A leucine set among acidic side chains marks this site on the MIF4G domain of nonsense-mediated mRNA decay protein 2 from Schizosaccharomyces pombe. The surface is mostly helical and also displays two arginines, a tyrosine and a phenylalanine. The binder is a nanobody, numbered sequentially along its chain, as is the target.

Target sequence: DNFLLKLPSMVSLELTNEMALEFYDLNTKASRNRLIKALCTIPRTSSFLVPYYVRLARILSQLSSEFSTSLVDHARHSFKRMIHRKAKHEYDTRLLIVRYISELTKFQLMPFHMVFECYKLCINEFTPFDLEVLALLLESCGRFLLRYPETKLQMQSFLEAIQKKKLASALASQDQLVLENALHFVNPP

Starting nanobody: QLQLVESGGGLVQAGGSMRLSCAASRNLPLGLWGWHRQAPGKQRELVAKIEGDDTDYADSVKGRFTISRDNTKNTVYLQMNSLKVEDTAVYYCAAISDEDPKIYWGQGTQVTVSS

In silico complex, binder last:
């Protein structure tokens, strides 16, 4: 109980490490389930917590793979729902979902094929909403995917496909600029 | 693969002292170190932790146990004074790397305090 109350204040590597070590003394099925639920319920105005929550899940996956698999499932389902709904007024929610995907990718908890599935979903319809989400993905984990040896070739292929679709599409000026800025951020000349 | 290797355990009489050591098998930047113990039939408990210069102790050992660190040898120590029979347990060293977020555990060392 007091453990979960500390999560909103866990804003450093040091605090995350301490809470991970402390949890080993609290480890029961009930405490794991409560912590997993808490890791998936960050308020959308507090996305700065996601890197630390994902770090904690990475460390505690040594105790139970459910820490990582639950976050991955949560992020993946939230992303698919977001792309289907295309609700324009929920920007904080979009940032939060992309932040989960990005941190899970960088900590290597999300299988890379699922990460690229998220990119592919944005490319399929290529609407203004999809382009905003695609830009967020590119800006948050695009460089990682381009520099990491196991994903480099597939990420290069995706960047080429995005560029081709951009050129073949009659995008409004603001949509084109958003996408061009994100592509430049990932792979600057 | 990185391993933590404990040493220094054994048999000691009540009131005595003992020093445990825990060394990493490789030189990694390990940020948080801790000692846990598990007595027969009891839950594992954190005994002491050190992160930089900050130390913290379980109430049951405050004033008797001291955790310290030698960064040049990638080693942490637990000095245990005024030992009691209830300190009998397997003592486990733990560390968390800042760069690779993973807990490393030692295999444990037995401490037995006889009356």
């Amino acid at each position: 109980d007091n453990f979960l109350l500390k999560l909103p204040s866990m804003v450093s590597l040091e605090l995350t490490n301490e809470m991970a070590l402390e949890f080993y003394d609290l480890n029961t099925k009930a405490s794991r389930n409560r912590l997993i639920k808490a890791l998936c319920t960050i308020p959308r105005t507090s996305s700065f917590l996601v890197p630390y929550y994902v770090r904690l899940a990475r460390i505690l996956s040594q105790l139970s793979s459910e820490f990582s698999t639950s976050l991955v499932d949560h992020a993946r389902h939230s992303f698919k729902r977001m792309i289907h709904r295309k609700a324009k007024h929920e920007y904080d929610t979009r940032l939060l979902i992309v932040r989960y995907i990005s941190e899970l990718t960088k900590f290597q908890l999300m299988p890379f094929h699922m990460v690229f599935e998220c990119y592919k979903l944005c490319i399929n319809e290529f609407t203004p909403f999809d382009l905003e989400v695609l830009a967020l993905l590119l800006e948050s984990c695009g460089r990682f995917l381009l520099r990491y040896p196991e994903t480099k070739l597939q990420m290069q292929s995706f960047l080429e496909a995005i560029q081709k679709k951009k050129l073949a599409s009659a995008l409004a000026s603001q949509d084109q600029l958003v996408l061009e800025n994100a592509l430049h951020f990932v792979n600057p000349p | 693969q990185l391993q933590l290797v404990e040493s220094g355990g054994g048999l000691v009489q009540a009131g005595g002292s003992m020093r445990l050591s825990c060394a990493a098998s490789r030189n990694l930047p390990l940020g948080l170190w801790g000692w846990h113990r598990q007595a027969p039939g009891k839950q594992r408990e954190l005994v002491a932790k050190i992160e930089g210069d900050d130390t913290d102790y379980a109430d049951s050992v405050k004033g008797r146990f001291t955790i310290s660190r030698d960064n040049t040898k990638n080693t942490v120590y637990l000095q245990m004074n005024s030992l009691k029979v209830e300190d009998t347990a397997v003592y486990y060293c733990a560390a968390i790397s800042d760069e690779d977020p993973k807990i490393y555990w030692g295999q444990g060392t037995q401490v037995t305090v006889s009356s």

All structures and outcomes here are predictions from a model, and none has been checked by experiment. Each variant makes one mutation in the incumbent, the best design so far.

In the binder's CDR2, K49 forms a salt bridge with target E18. What does K49N do?

The calculation disfavors it, and K49 stays. Asparagine makes no steady contact with the target, and new contacts elsewhere do not compensate. A long, positive side chain probably suits this acidic helix better than a short, neutral one.

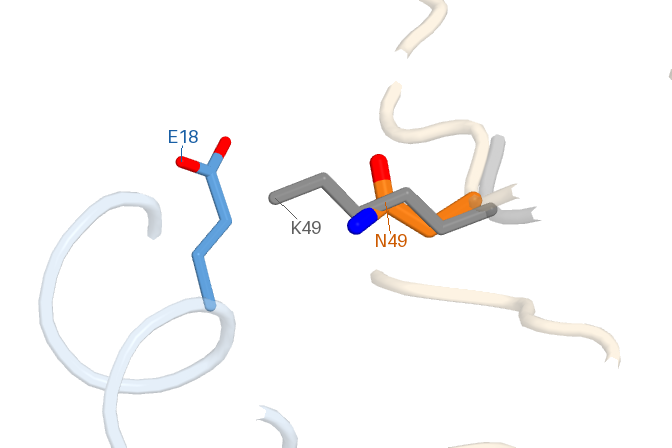
K49N beside target E18, with the old side chain gray, the new one orange and target residues blue. In every panel, a dashed line is a polar contact in that particular model; the description keeps to bonds found in a majority of the models.

P101, in CDR3, rests against target R55, R58, I59 and F107. How does P101V fare?

This variant is favored and becomes the incumbent. Valine touches the same residues, but its neighbors adjust: binder S97 and D98 lose their backbone hydrogen bonds to target R55, D98 gains a salt bridge with that arginine, and binder D100 gains a backbone hydrogen bond to target R58. Removing the proline ring may let the loop settle more comfortably.

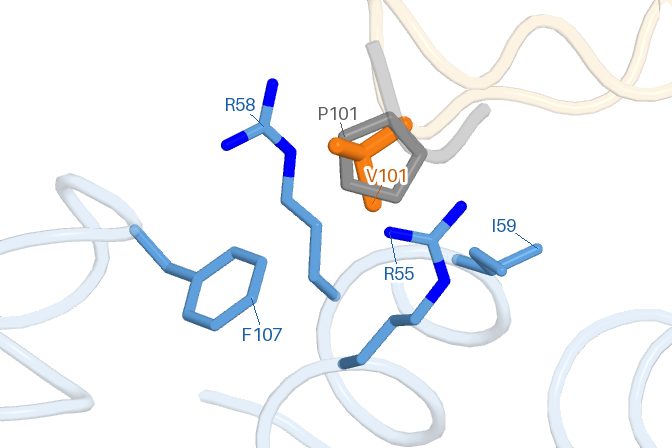
P101V with target R55, R58, I59 and F107.

With V101 now on that patch of arginines and hydrophobic side chains, what follows from V101L?

Leucine is disfavored, so valine is kept. L101 still meets target R55, R58 and F107 but leaves I59, and binder D100 loses its backbone bond to target R58. Leucine's shape may sit awkwardly here; added hydrophobic surface alone does not appear to help.

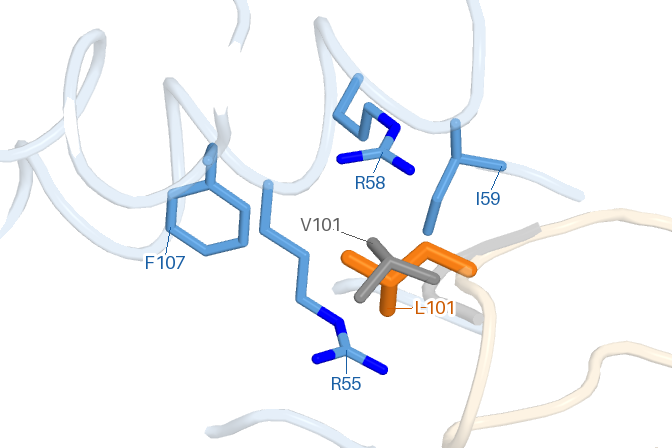
V101L with target R55, R58, I59 and F107.

Near the start of CDR3, I96 lies against target N17. What is the effect of I96Y?

The calculation strongly disfavors it, and I96 remains. The model cannot place this variant on the target with confidence, so there are no reliable new contacts to read. One possibility is that the aromatic ring needs more room than the position offers.

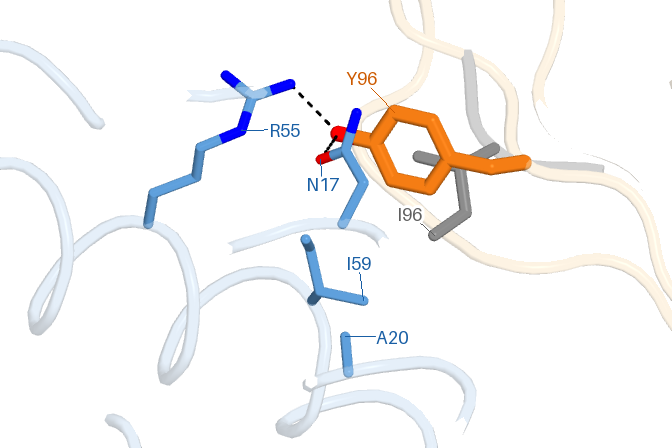
I96Y with target N17, A20, R55 and I59.

The incumbent's D100, also in CDR3, meets target R58 through a backbone hydrogen bond. How does D100L compare?

It is favored, and L100 is carried forward with V101. The backbone bond now goes to target R55, which also regains its bond with binder S97, while binder I96 reaches target I59. The losses include the salt bridge between binder K49 and target E18. Since the leucine side chain shows no packing against the target, the benefit may come from how the loop is seated.

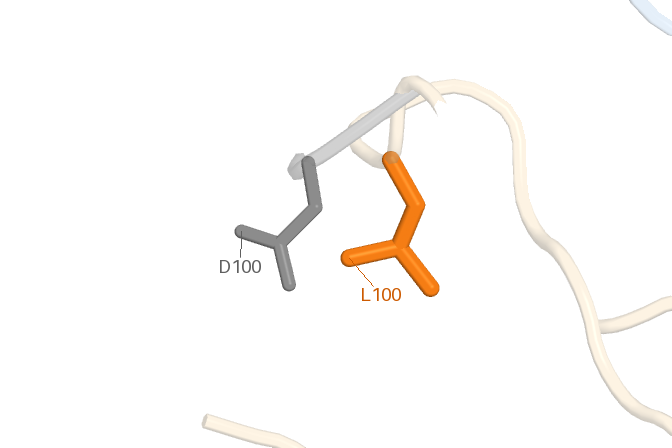
D100L, with no target residue close enough to be drawn.

Further along CDR3, K102 leans on target Q62. What happens with K102Y?

The mutation is disfavored and lysine stays. Tyrosine also touches target Q62, but binder V101 loses contact with target F107. The ring may disturb its neighbor without finding a new partner of its own.

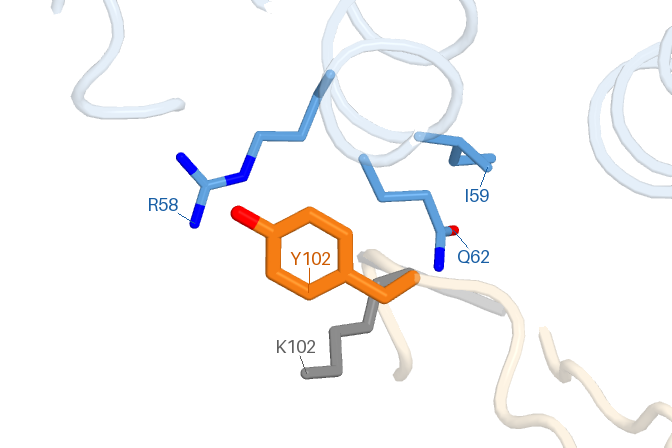
K102Y with target R58, I59 and Q62.

At this stage binder V101 contacts target R58 and F107. What does the polar side chain of V101Q change?

The calculation shows no real preference, and valine remains. Glutamine touches both residues, and the salt bridge from binder K49 to target E18 returns. The position apparently does not require a hydrophobic side chain, perhaps because glutamine's methylene groups supply enough packing.

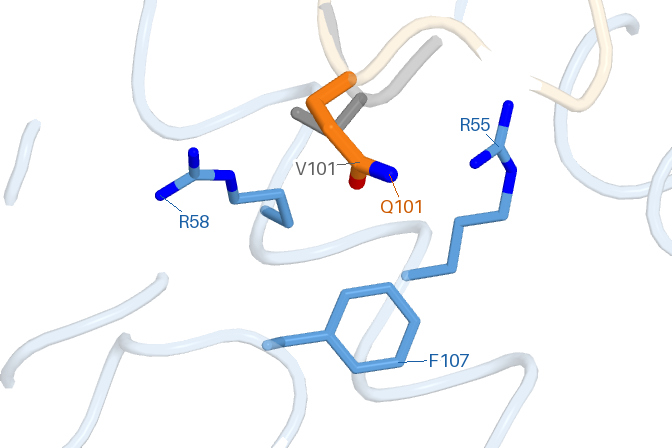
V101Q with target R55, R58 and F107.

D98 in CDR3 touches target L13 and E14, hydrogen-bonds to target N17 and has a backbone bond to target R55; its charge lies near the like charge of E14. How is D98N received?

It is slightly favored and joins the incumbent. Asparagine keeps the contacts with target L13 and N17 and now hydrogen-bonds to E14, though the bond to R55 is gone. The amide is about the size of the carboxylate but is neutral and can donate hydrogen bonds, so it probably turns a repulsion into a modest attraction.

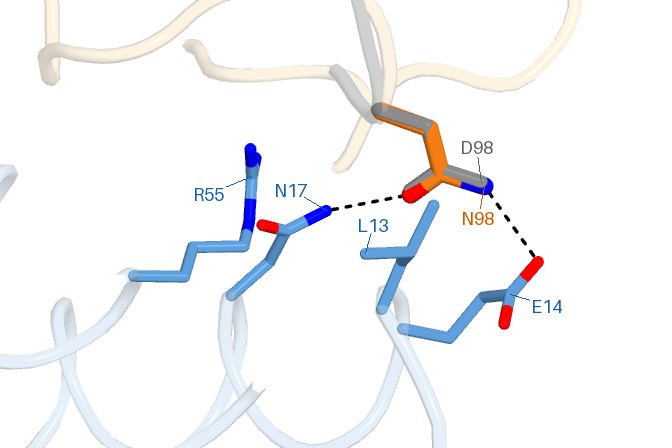
D98N with target L13, E14, N17 and R55.

In CDR2, E51 sits close to target E18, another negative charge. What comes of reversing it with E51R?

The calculation disfavors the reversal, leaving E51 in place. Arginine does form a salt bridge with target E18 and rests against E14. Elsewhere, however, binder I96 leaves target I59, and binder S97 and Q43 lose hydrogen bonds to target R55 and N27, respectively. The longer side chain may shift the binder at a cost that the new ion pair does not repay.

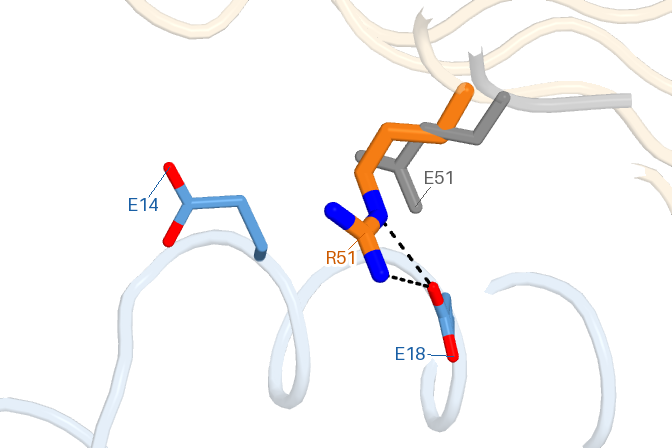
E51R with target E14 and E18.

G31, in CDR1, has no steady contact with the target. How does G31S compare?

The two come out about level, and glycine is retained. Serine adds a hydrogen bond to target N17, while binder Q43, I96 and S97 lose the same contacts as with E51R. Gains and losses may cancel here, which also suggests that those losses alone do not explain the arginine's result.

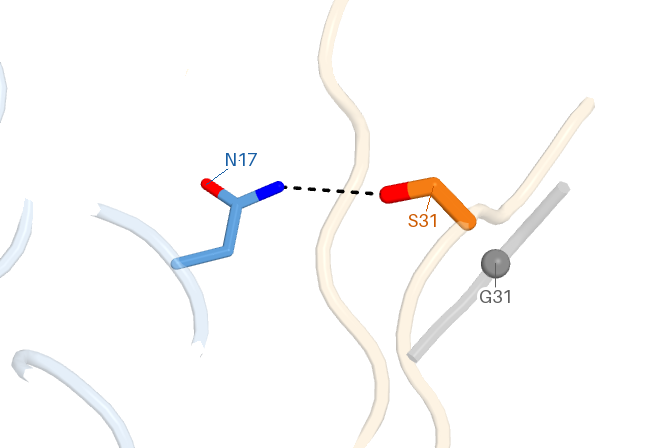
G31S beside target N17.

Binder V101 still lies against target R58 and F107. What if V101D puts a negative charge there?

It is neither favored nor disfavored, so V101 stays. Aspartate packs against target R58 and forms a salt bridge with it, but no longer touches F107, and binder I103 loses its backbone bond to target Q62. Charge pairing seems to make up roughly for what is given away.

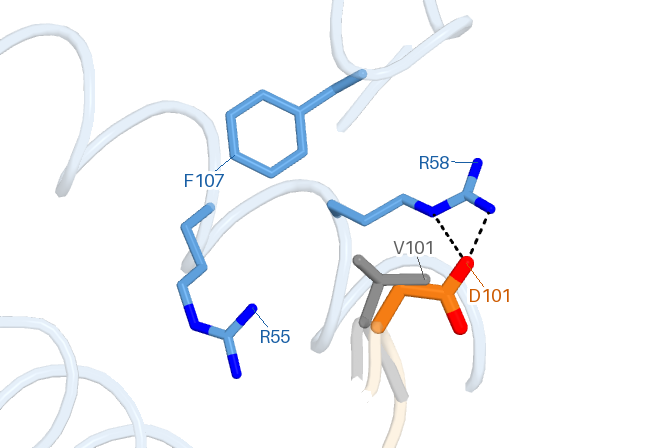
V101D with target R55, R58 and F107.

L32 in CDR1 nestles against target N17, E18 and L21. What is the result of L32H?

This variant is strongly disfavored, and leucine is kept. No dependable arrangement of the complex emerges, so contacts cannot explain the result. A flat, polar imidazole is plausibly a poor substitute for an aliphatic side chain against target L21.

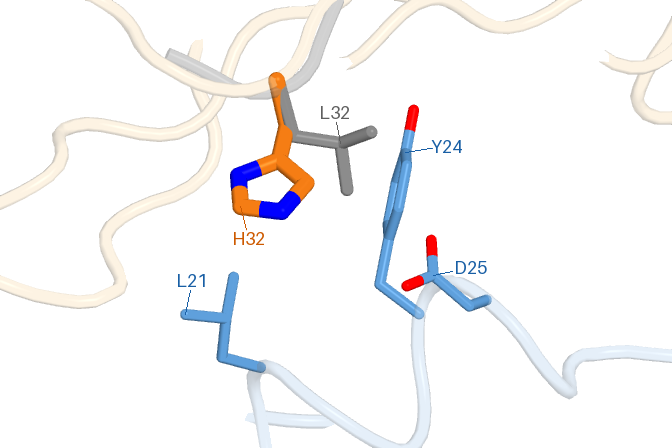
L32H, with the old binder laid onto the new pose and target L21, Y24 and D25 drawn.

CDR3's I103 covers target A20, L21, Y24 and I59 and makes a backbone hydrogen bond to target Q62. Where does I103M stand?

The calculation disfavors it, and the incumbent is unchanged. Methionine keeps every one of those partners, so the local contacts do not account for the difference. Its flexible chain may fill the hydrophobic patch less snugly than branched isoleucine, or cost more to hold still.

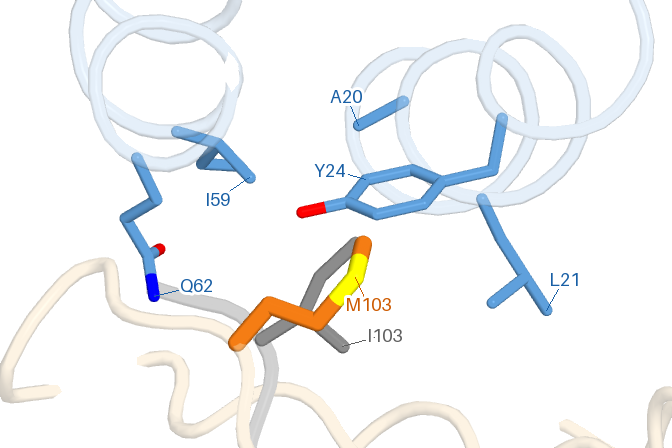
I103M with target A20, L21, Y24, I59 and Q62.

Given binder L32's contacts with target N17, E18 and L21, what does L32V do?

Valine is disfavored and is not adopted. It touches target N17 and L21 but not E18; meanwhile binder K102 leaves target Q62 and binder I103 leaves target Y24. Together with the larger penalty for histidine, this suggests that both aliphatic character and leucine's reach matter.

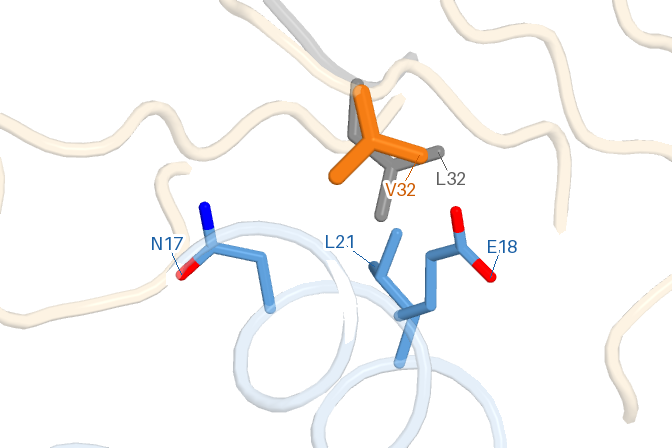
L32V with target N17, E18 and L21.

The best design overall carries P101V, D100L and D98N, all in CDR3. The calculation favors it over the start by a wide margin and predicts its interface with confidence.

Final nanobody: QLQLVESGGGLVQAGGSMRLSCAASRNLPLGLWGWHRQAPGKQRELVAKIEGDDTDYADSVKGRFTISRDNTKNTVYLQMNSLKVEDTAVYYCAAISNELVKIYWGQGTQVTVSS

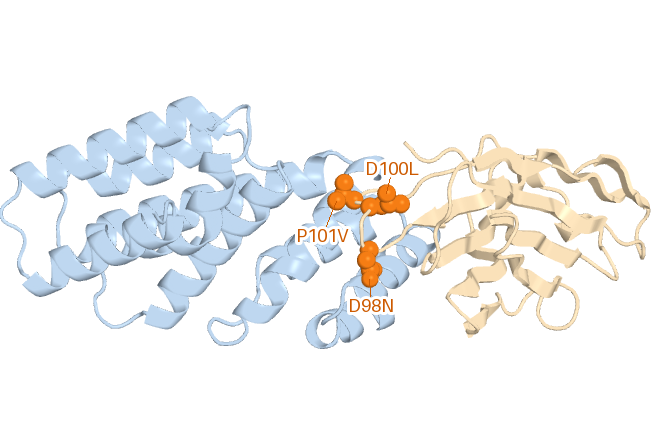
The final complex, with the target pale blue, the binder pale orange and the side chains changed by D98N, D100L and P101V as orange spheres.

For this target, the predictions favor a binder with branched aliphatic side chains at the heart of the interface: L32 against target N17, E18 and L21, I96 against target N17 and I59, and I103 across target A20, L21, Y24 and I59. Framework residues H36, L46 and W105 add packing around target L21 and Y24, although they were never varied. Facing the acidic helix, the preference is for lysine at binder position 49, which ends up paired with target E22, and slightly for a neutral amide at binder position 98.

Within CDR3, leucine is favored over aspartate at 100 and valine over proline at 101, where glutamine and aspartate do about as well as valine. The binder changes to avoid are, above all, histidine at 32 and tyrosine at 96, followed by valine at 32, asparagine at 49, arginine at 51, leucine at 101, tyrosine at 102 and methionine at 103. An added salt bridge or hydrogen bond is not by itself enough to improve predicted binding.